Designing a minibinder for a Burkholderia Fis family regulator

An arginine in a loop, just past the end of a helix, is the landmark of this site on the Fis family transcriptional regulator from Burkholderia sp. 8Y. The binder is a helical protein of 94 residues. All structures and binding effects described here are computed, and none has been measured.

Target sequence, possibly a single domain: MLLPLPIETASKMSLAIHIALAACRREGSGTAYQFNELLRVLYMTLFLQENGFGALPLELYARAEKNLNGCLSRGKQGDHWFIDAETAAVLEQVLRLHDEQLRRITNRDLTAARERLEGFIKSARVSPLPDEVRLAVLEVQANSRPS

Starting binder: MSLQEYKDEIKNLAENDPDTKEVLETMIKYLEEIYDEKVDEIEDEDKKEDVKFLINELKNVLESAIEKGDLSQESREEKVRLFKRLVDYIKSLI

A model of the two together, with the target as the first chain:
Amino acid sequence: MLLPLPIETASKMSLAIHIALAACRREGSGTAYQFNELLRVLYMTLFLQENGFGALPLELYARAEKNLNGCLSRGKQGDHWFIDAETAAVLEQVLRLHDEQLRRITNRDLTAARERLEGFIKSARVSPLPDEVRLAVLEVQANSRPS
Amino acid sequence: MSLQEYKDEIKNLAENDPDTKEVLETMIKYLEEIYDEKVDEIEDEDKKEDVKFLINELKNVLESAIEKGDLSQESREEKVRLFKRLVDYIKSLI
């Protein structure tokens, strides 16, 4: 349980998500499954970072989340969905960190992050990121009125 | 061809052939050969199905890139990396 992930397991996980990113970079080539997988890995990377594996700014996670959620929403409405070049560059940074995480973490680390993800999915929360960061990225009025 | 030979051939092609479309088409051809000739060597049925899925997804990415004209050097380098990593993964299962 305290040993690093088997190299084959890490390789499969990394390969699957990098192929998903490549598929989502072109208009009309990505699927809802692939966008959801990118969102899941985004959150897994964040949770592992919070446990000491990495130091990307939270703003990068929030920008990626915003775009992926936007793509999923448009896709559900029958619009075209794709990741623009700027968002793809942000996701490449996240996936690079994720690859580093997969080389360093144990099964215990991975299980803990998966449990956090499952808990988030079952919750009423719309994001695991702080509201202040999310609202700043969405450019909505944050803290504009007293609560 | 062995899995290592597929990987080496794509590396050589990518380094020496300026025609990105030709490189991508060759990767598609090699993925089809691997699917037909190497995947059955994987003993674990779940991992075999995972590999079949990954091969088909990468083929779809390559085919879409050709169809949509995503033929930049950056795109080519990304696809070559994915091909080599998929081959390495398959090798680890055999």
């Amino acid at each position: 349980m305290l040993l690093p992930l088997p190299i084959e397991t890490a390789s499969k996980m990394s390969l699957a998500i990098h192929i998903a990113l490549a598929a989502c970079r072109r208009e009309g080539s990505g699927t809802a499954y692939q966008f959801n997988e990118l969102l899941r890995v985004l959150y897994m990377t964040l949770f592992l970072q919070e446990n000491g594996f990495g130091a990307l700014p939270l703003e990068l996670y929030a920008r990626a989340e915003k775009n992926l959620n936007g793509c999923l929403s448009r896709g559900k409405q029958g619009d075209h969905w794709f990741i623009d070049a700027e968002t793809a560059a942000v996701l490449e940074q996240v996936l690079r960190l994720h690859d580093e995480q997969l080389r360093r973490i144990t099964n215990r680390d991975l299980t803990a992050a998966r449990e956090r993800l499952e808990g988030f999915i079952k919750s009423a929360r719309v994001s695991p990121l702080p509201d202040e960061v999310r609202l700043a990225v969405l450019e909505v009025q944050a803290n504009s009125r007293p609560s | 061809m062995s899995l290592q030979e597929y990987k080496d051939e794509i590396k050589n092609l990518a380094e020496n052939d300026p025609d990105t479309k030709e490189v991508l088409e060759t990767m598609i051809k090699y993925l089809e050969e691997i699917y037909d000739e190497k995947v059955d060597e994987i003993e674990d049925e779940d991992k075999k199905e995972d590999v079949k899925f990954l091969i088909n997804e990468l083929k779809n990415v390559l085919e879409s890139a050709i169809e949509k004209g995503d033929l930049s050097q950056e795109s080519r380098e990304e696809k070559v990396r994915l091909f080599k990593r998929l081959v390495d993964y398959i090798k680890s299962l055999i």

That arginine is the target's R26. The helix before it presents a largely nonpolar stretch, L15, A16, I19, A22 and A23, bordered by E8, K12, S14, H18 and R25. The binder faces it with helices 3 and 4. Each variant is built on the current lead, the best design so far, and compared with it.

1. What does L82A do? The binder's L82, in helix 4, rests against H18 and I19 of the target. Result: Predicted affinity falls sharply, and the substitution is dropped. The binder can no longer be placed on the target with confidence. Alanine probably leaves a gap where leucine covers the middle of the nonpolar stretch.

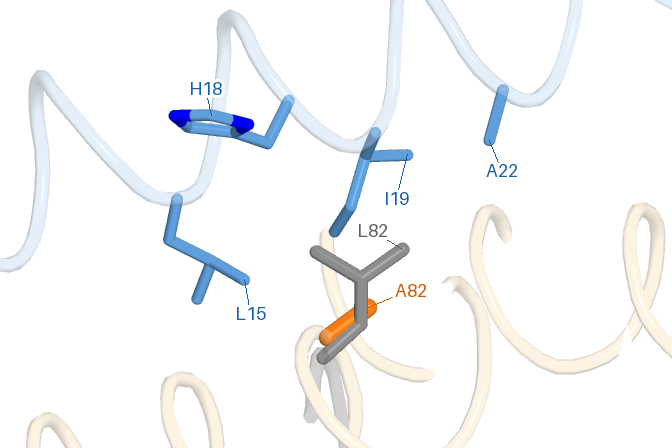
L82A beside target L15, H18, I19 and A22, with the old side chain in gray, the new one in orange and target residues in blue. In every panel, a dashed line is a polar contact in that particular model; the discussion ignores those that don't recur across predictions.

2. How does Y89W fare? Further along helix 4, Y89 lies against the target's E8 and K12. Result: The variant ranks better and becomes the current lead. Tryptophan keeps those contacts, reaches target L15 and forms a hydrogen bond to the backbone of E8, while binder L54 also gains contact with L15. The larger ring plausibly covers more nonpolar surface, with its NH available as a donor.

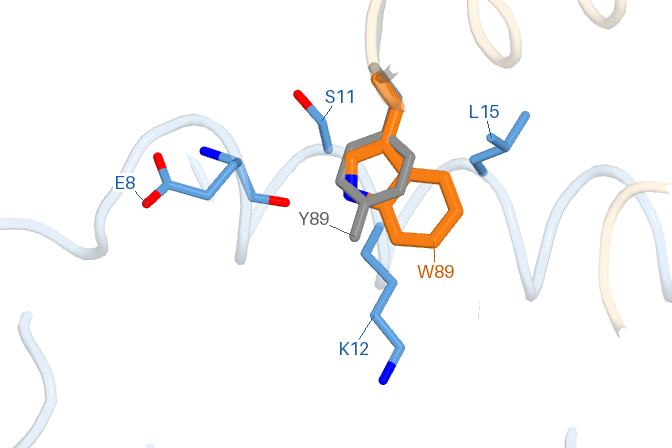
Y89W with target E8, S11, K12 and L15.

3. What follows from R85I? In the current lead, R85 of helix 4 hydrogen-bonds to target S14 and leans on L15. Result: Isoleucine is predicted to impair binding severely and is not kept. No reliable bound arrangement emerges, so there are no new contacts to explain the loss. A wholly nonpolar side chain that branches close to the backbone may sit poorly at this partly polar spot.

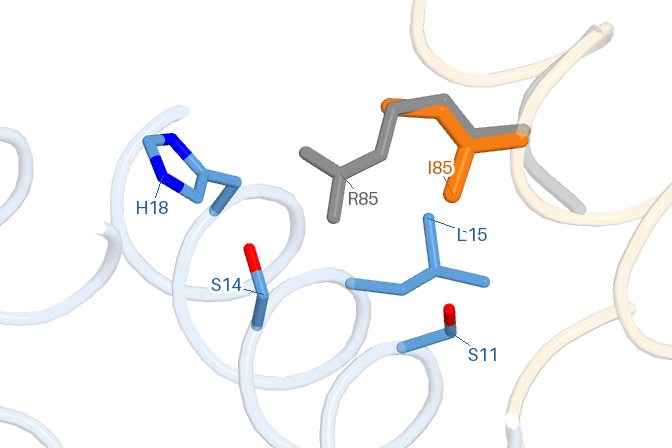
R85I, laid onto the earlier design's pose, with target S11, S14, L15 and H18.

4. What about R85E? This swaps the same arginine, with its contacts to target S14 and L15, for an acid. Result: The variant ranks far worse, and arginine stays. Again the position of the binder is uncertain. In the starting design R85 forms a salt bridge with target D99, so repulsion from that aspartate is a possible cause.

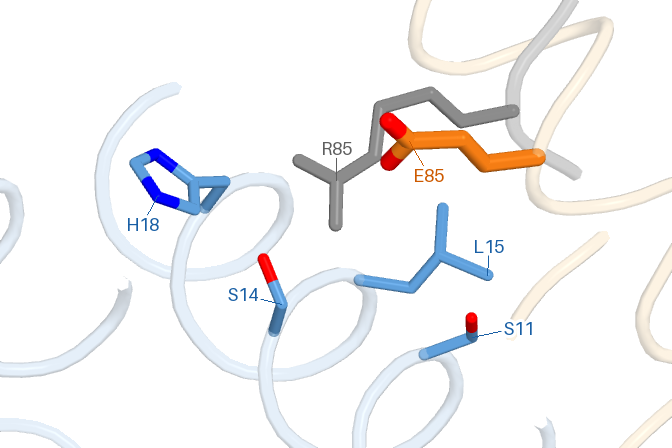
R85E with target S11, S14, L15 and H18.

5. What is the effect of E78D? The binder's E78, in helix 4, forms a salt bridge with target R25 but also lies near the like charge of target E92. Result: Predicted affinity is essentially unchanged, and glutamate is retained. The shorter aspartate makes no lasting contact with the target. Losing an attraction and easing a repulsion may roughly cancel.

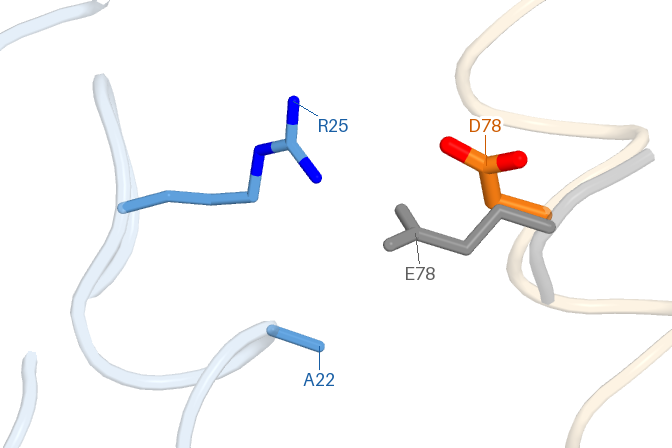
E78D with target A22 and R25.

6. How does K79L compare? K79, the next residue in helix 4, has no consistent contact with the target. Result: Predicted affinity rises, and the current lead is now K79L/Y89W. Leucine lies against target R26, which gains a hydrogen bond from binder S75 and a salt bridge with binder E78. Binder D70 loses its packing against R26 but keeps the salt bridge, and binder E57 settles against target Q34. Leucine probably supports the arginine's hydrocarbon stem while removing a positive charge from its surroundings.

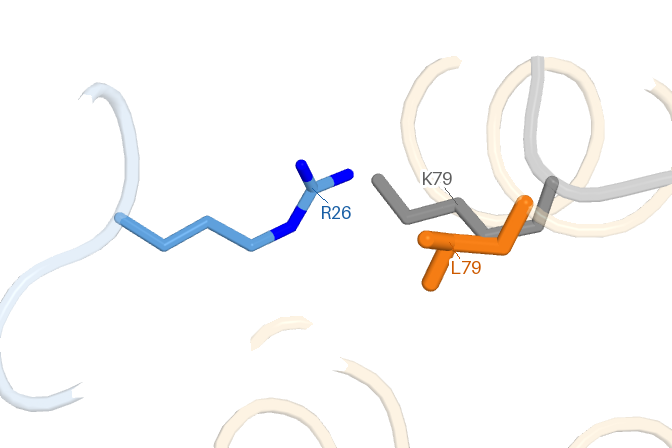
K79L with target R26.

7. What happens with N60D? In the current lead, N60 of helix 3 hydrogen-bonds to the backbone of S29 in the target's loop. Result: This variant ranks worse and is set aside. Aspartate only grazes S29, and the hydrogen bond is gone. Its negative charge may be unwelcome beside backbone carbonyls in a loop that also holds the target's E27.

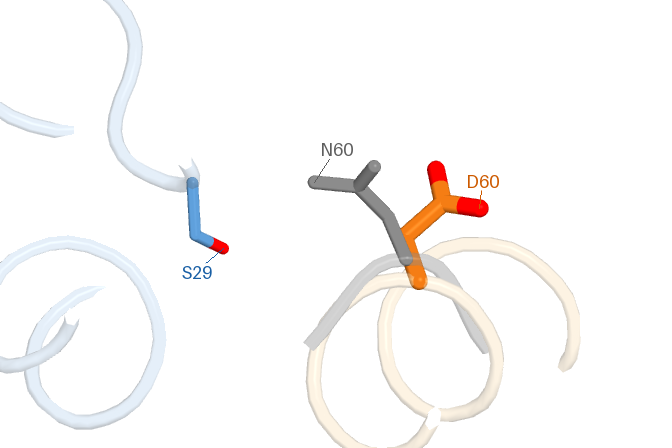
N60D with target S29.

8. And N60Q? Here the asparagine bonded to the target's S29 backbone gives way to a longer amide. Result: The ranking holds about level, so N60 remains. Glutamine also loses the bond and only brushes S29. Since that costs little, the aspartate's penalty more likely comes from its charge than from the missing bond.

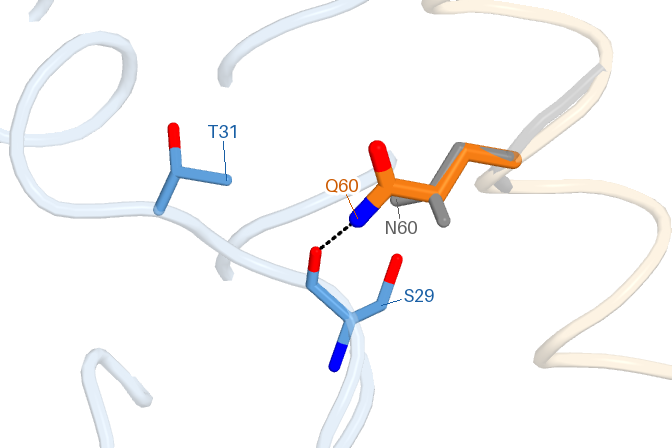
N60Q with target S29 and T31.

9. What does L93F bring? L93, near the binder's C-terminus, touches target E8. Result: No clear change in binding is predicted, and leucine is kept. Phenylalanine finds no stable contact with the target, and binder W89 loses its packing against E8. These contacts at the edge of the site seem to contribute little.

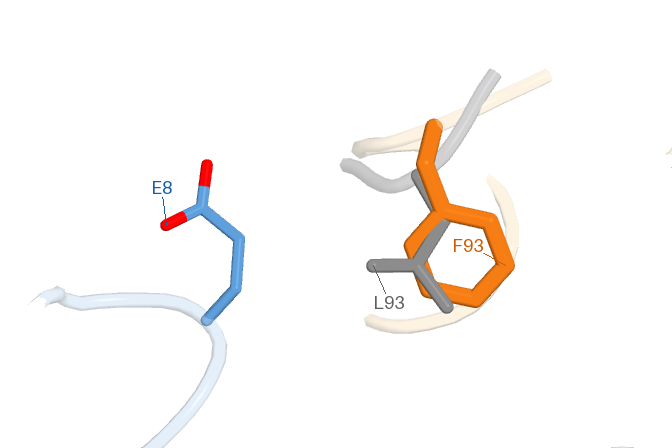
L93F with target E8.

10. Where does E78Y lead? In the current lead, E78 rests on target A22 and forms salt bridges with R25 and R26. Result: Predicted affinity falls, and the substitution is discarded. Tyrosine keeps the A22 contact and hydrogen-bonds to the backbone of target H18, but the salt bridges vanish and binder E57 no longer packs against target Q34. Aspartate, tolerated before K79L, at least preserves the charge. A bulky neutral ring probably suits the neighboring arginines less well.

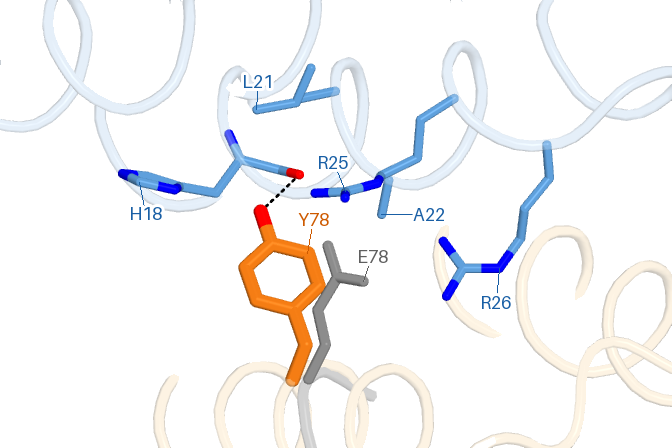
E78Y with target H18, L21, A22, R25 and R26.

11. What does the reversal W89Y show? W89 now spans target E8, S11, K12 and L15, with a hydrogen bond to the E8 backbone. Result: The variant ranks about the same, and tryptophan stays. Tyrosine touches only E8 and K12 and lacks the hydrogen bond. The earlier advantage of tryptophan is thus not evident with L79 present, and the contacts do not explain why.

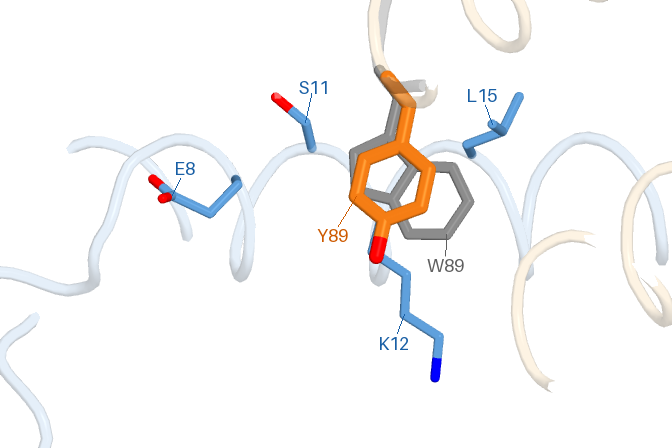
W89Y with target E8, S11, K12 and L15.

12. How does K47R perform? K47, in helix 3, makes only glancing contact with target E8. Result: Predicted affinity hardly moves, so lysine is retained. Arginine forms a salt bridge with E8 and a hydrogen bond to target T9, but also approaches the positive charge of target K12. That repulsion may offset the gains, and exposed polar contacts often add little because water competes for them.

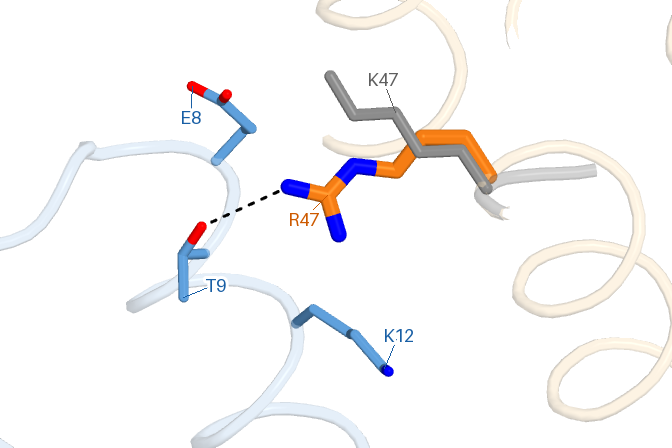
K47R with target E8, T9 and K12.

13. What comes of L58K? The binder's L58, in helix 3, has just a slight contact with target I19. Result: A large drop in affinity is predicted, and the variant is rejected. The complex cannot be modelled with confidence. Lysine probably puts a charge into a nonpolar region, disturbing either the interface or the packing of the binder's own helices. A residue with little target contact is not necessarily free to change.

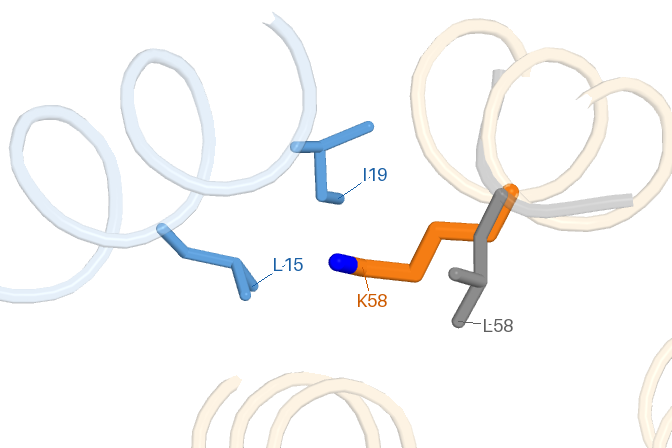
L58K, laid onto the earlier design's pose, with target L15 and I19.

14. What does R85Q do? In the current lead, R85 still hydrogen-bonds to target S14. Result: The ranking is much the same, and arginine is kept. Glutamine makes only light contact with target S14 and L15. This suggests that neither the positive charge nor the hydrogen bond is essential in this lead.

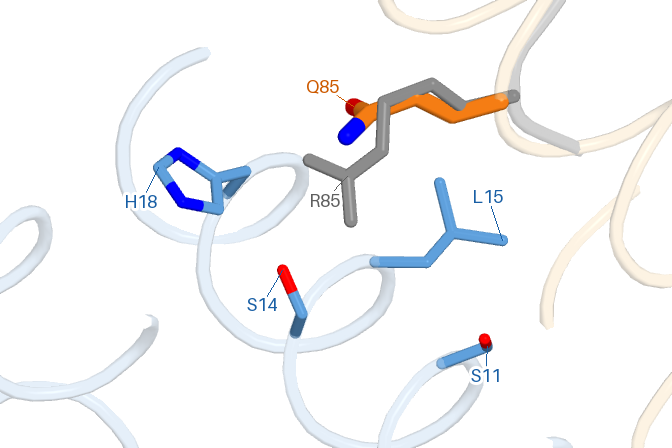
R85Q with target S11, S14, L15 and H18.

15. How about R85W? A large ring replaces the arginine that bonds to target S14. Result: Tryptophan is predicted neither to improve nor to impair binding appreciably, and it is not adopted. It hydrogen-bonds to target S11 and lies across S14, L15 and H18. There is evidently room for bulk, but the added contacts may only replace what arginine supplies.

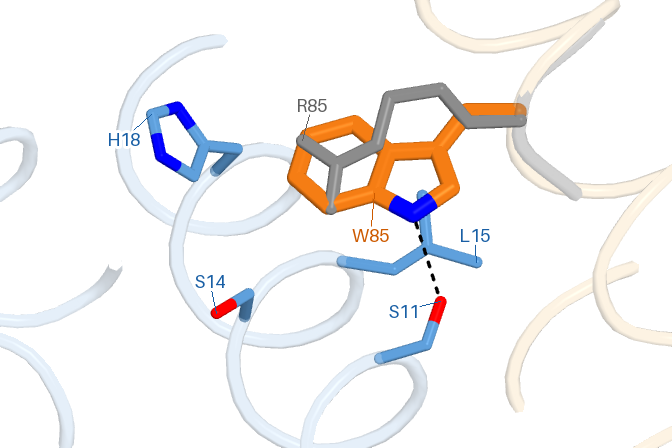
R85W with target S11, S14, L15 and H18.

16. What is the outcome of R85N? A short amide takes the place of the arginine and its bond to target S14. Result: Predicted affinity stays about level, and R85 remains. Asparagine just skims target L15. Every tolerated residue here has a side-chain hydrogen-bond donor, which isoleucine and glutamate lack. That pattern is tentative, because those two were tested before K79L, which may make the interface more forgiving.

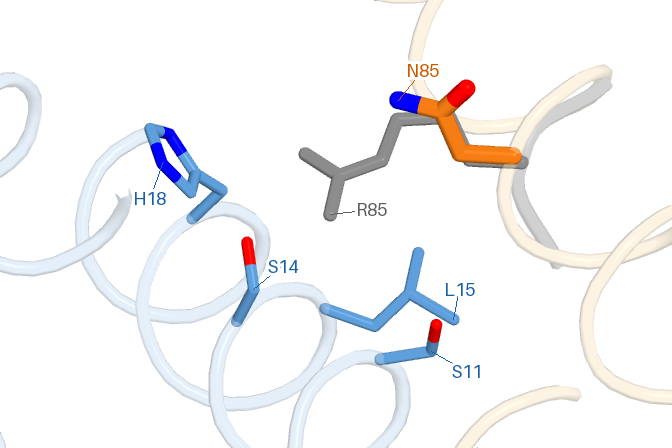
R85N with target S11, S14, L15 and H18.

The best design overall is K79L/Y89W. It ranks far better than the starting binder, and its interface is predicted with confidence.

Final binder: MSLQEYKDEIKNLAENDPDTKEVLETMIKYLEEIYDEKVDEIEDEDKKEDVKFLINELKNVLESAIEKGDLSQESREELVRLFKRLVDWIKSLI

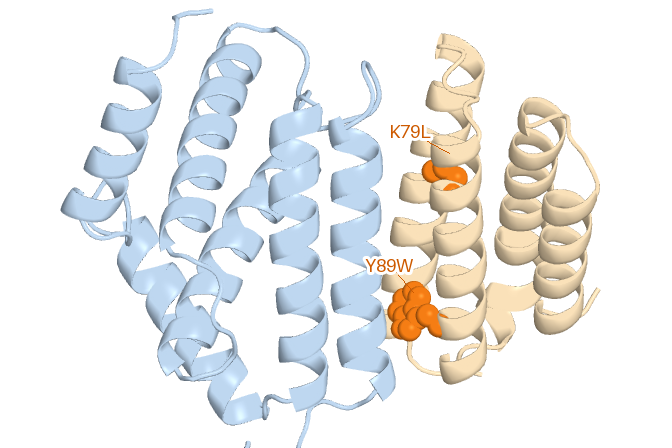
The final complex, with the target in pale blue, the binder in pale orange and the side chains that differ from the start as orange spheres.

The predictions favor a binder that covers the target's nonpolar stretch with nonpolar side chains. L82 on target H18 and I19 and the nearby L58 appear central: avoid shrinking the first to alanine or charging the second. Binder L54, V61 and L86 complete the cover over L15, A16, A22 and A23, though they are not varied here.

Around target R26, the favored arrangement is leucine at binder position 79 against the arginine, with D70, S75 and E78 as polar partners. An acid at 78 is preferable to tyrosine. Near the target's S29, position 60 does better with a neutral amide than with aspartate.

Toward target E8 and K12, an aromatic residue suits position 89, with tryptophan ahead of tyrosine only before K79L. Position 85 accepts arginine, glutamine, asparagine or tryptophan, while isoleucine and glutamate are best avoided. The substitutions tried at the rim, at 47 and 93, bring no predicted gain, so the nonpolar center and the surroundings of R26 deserve attention first.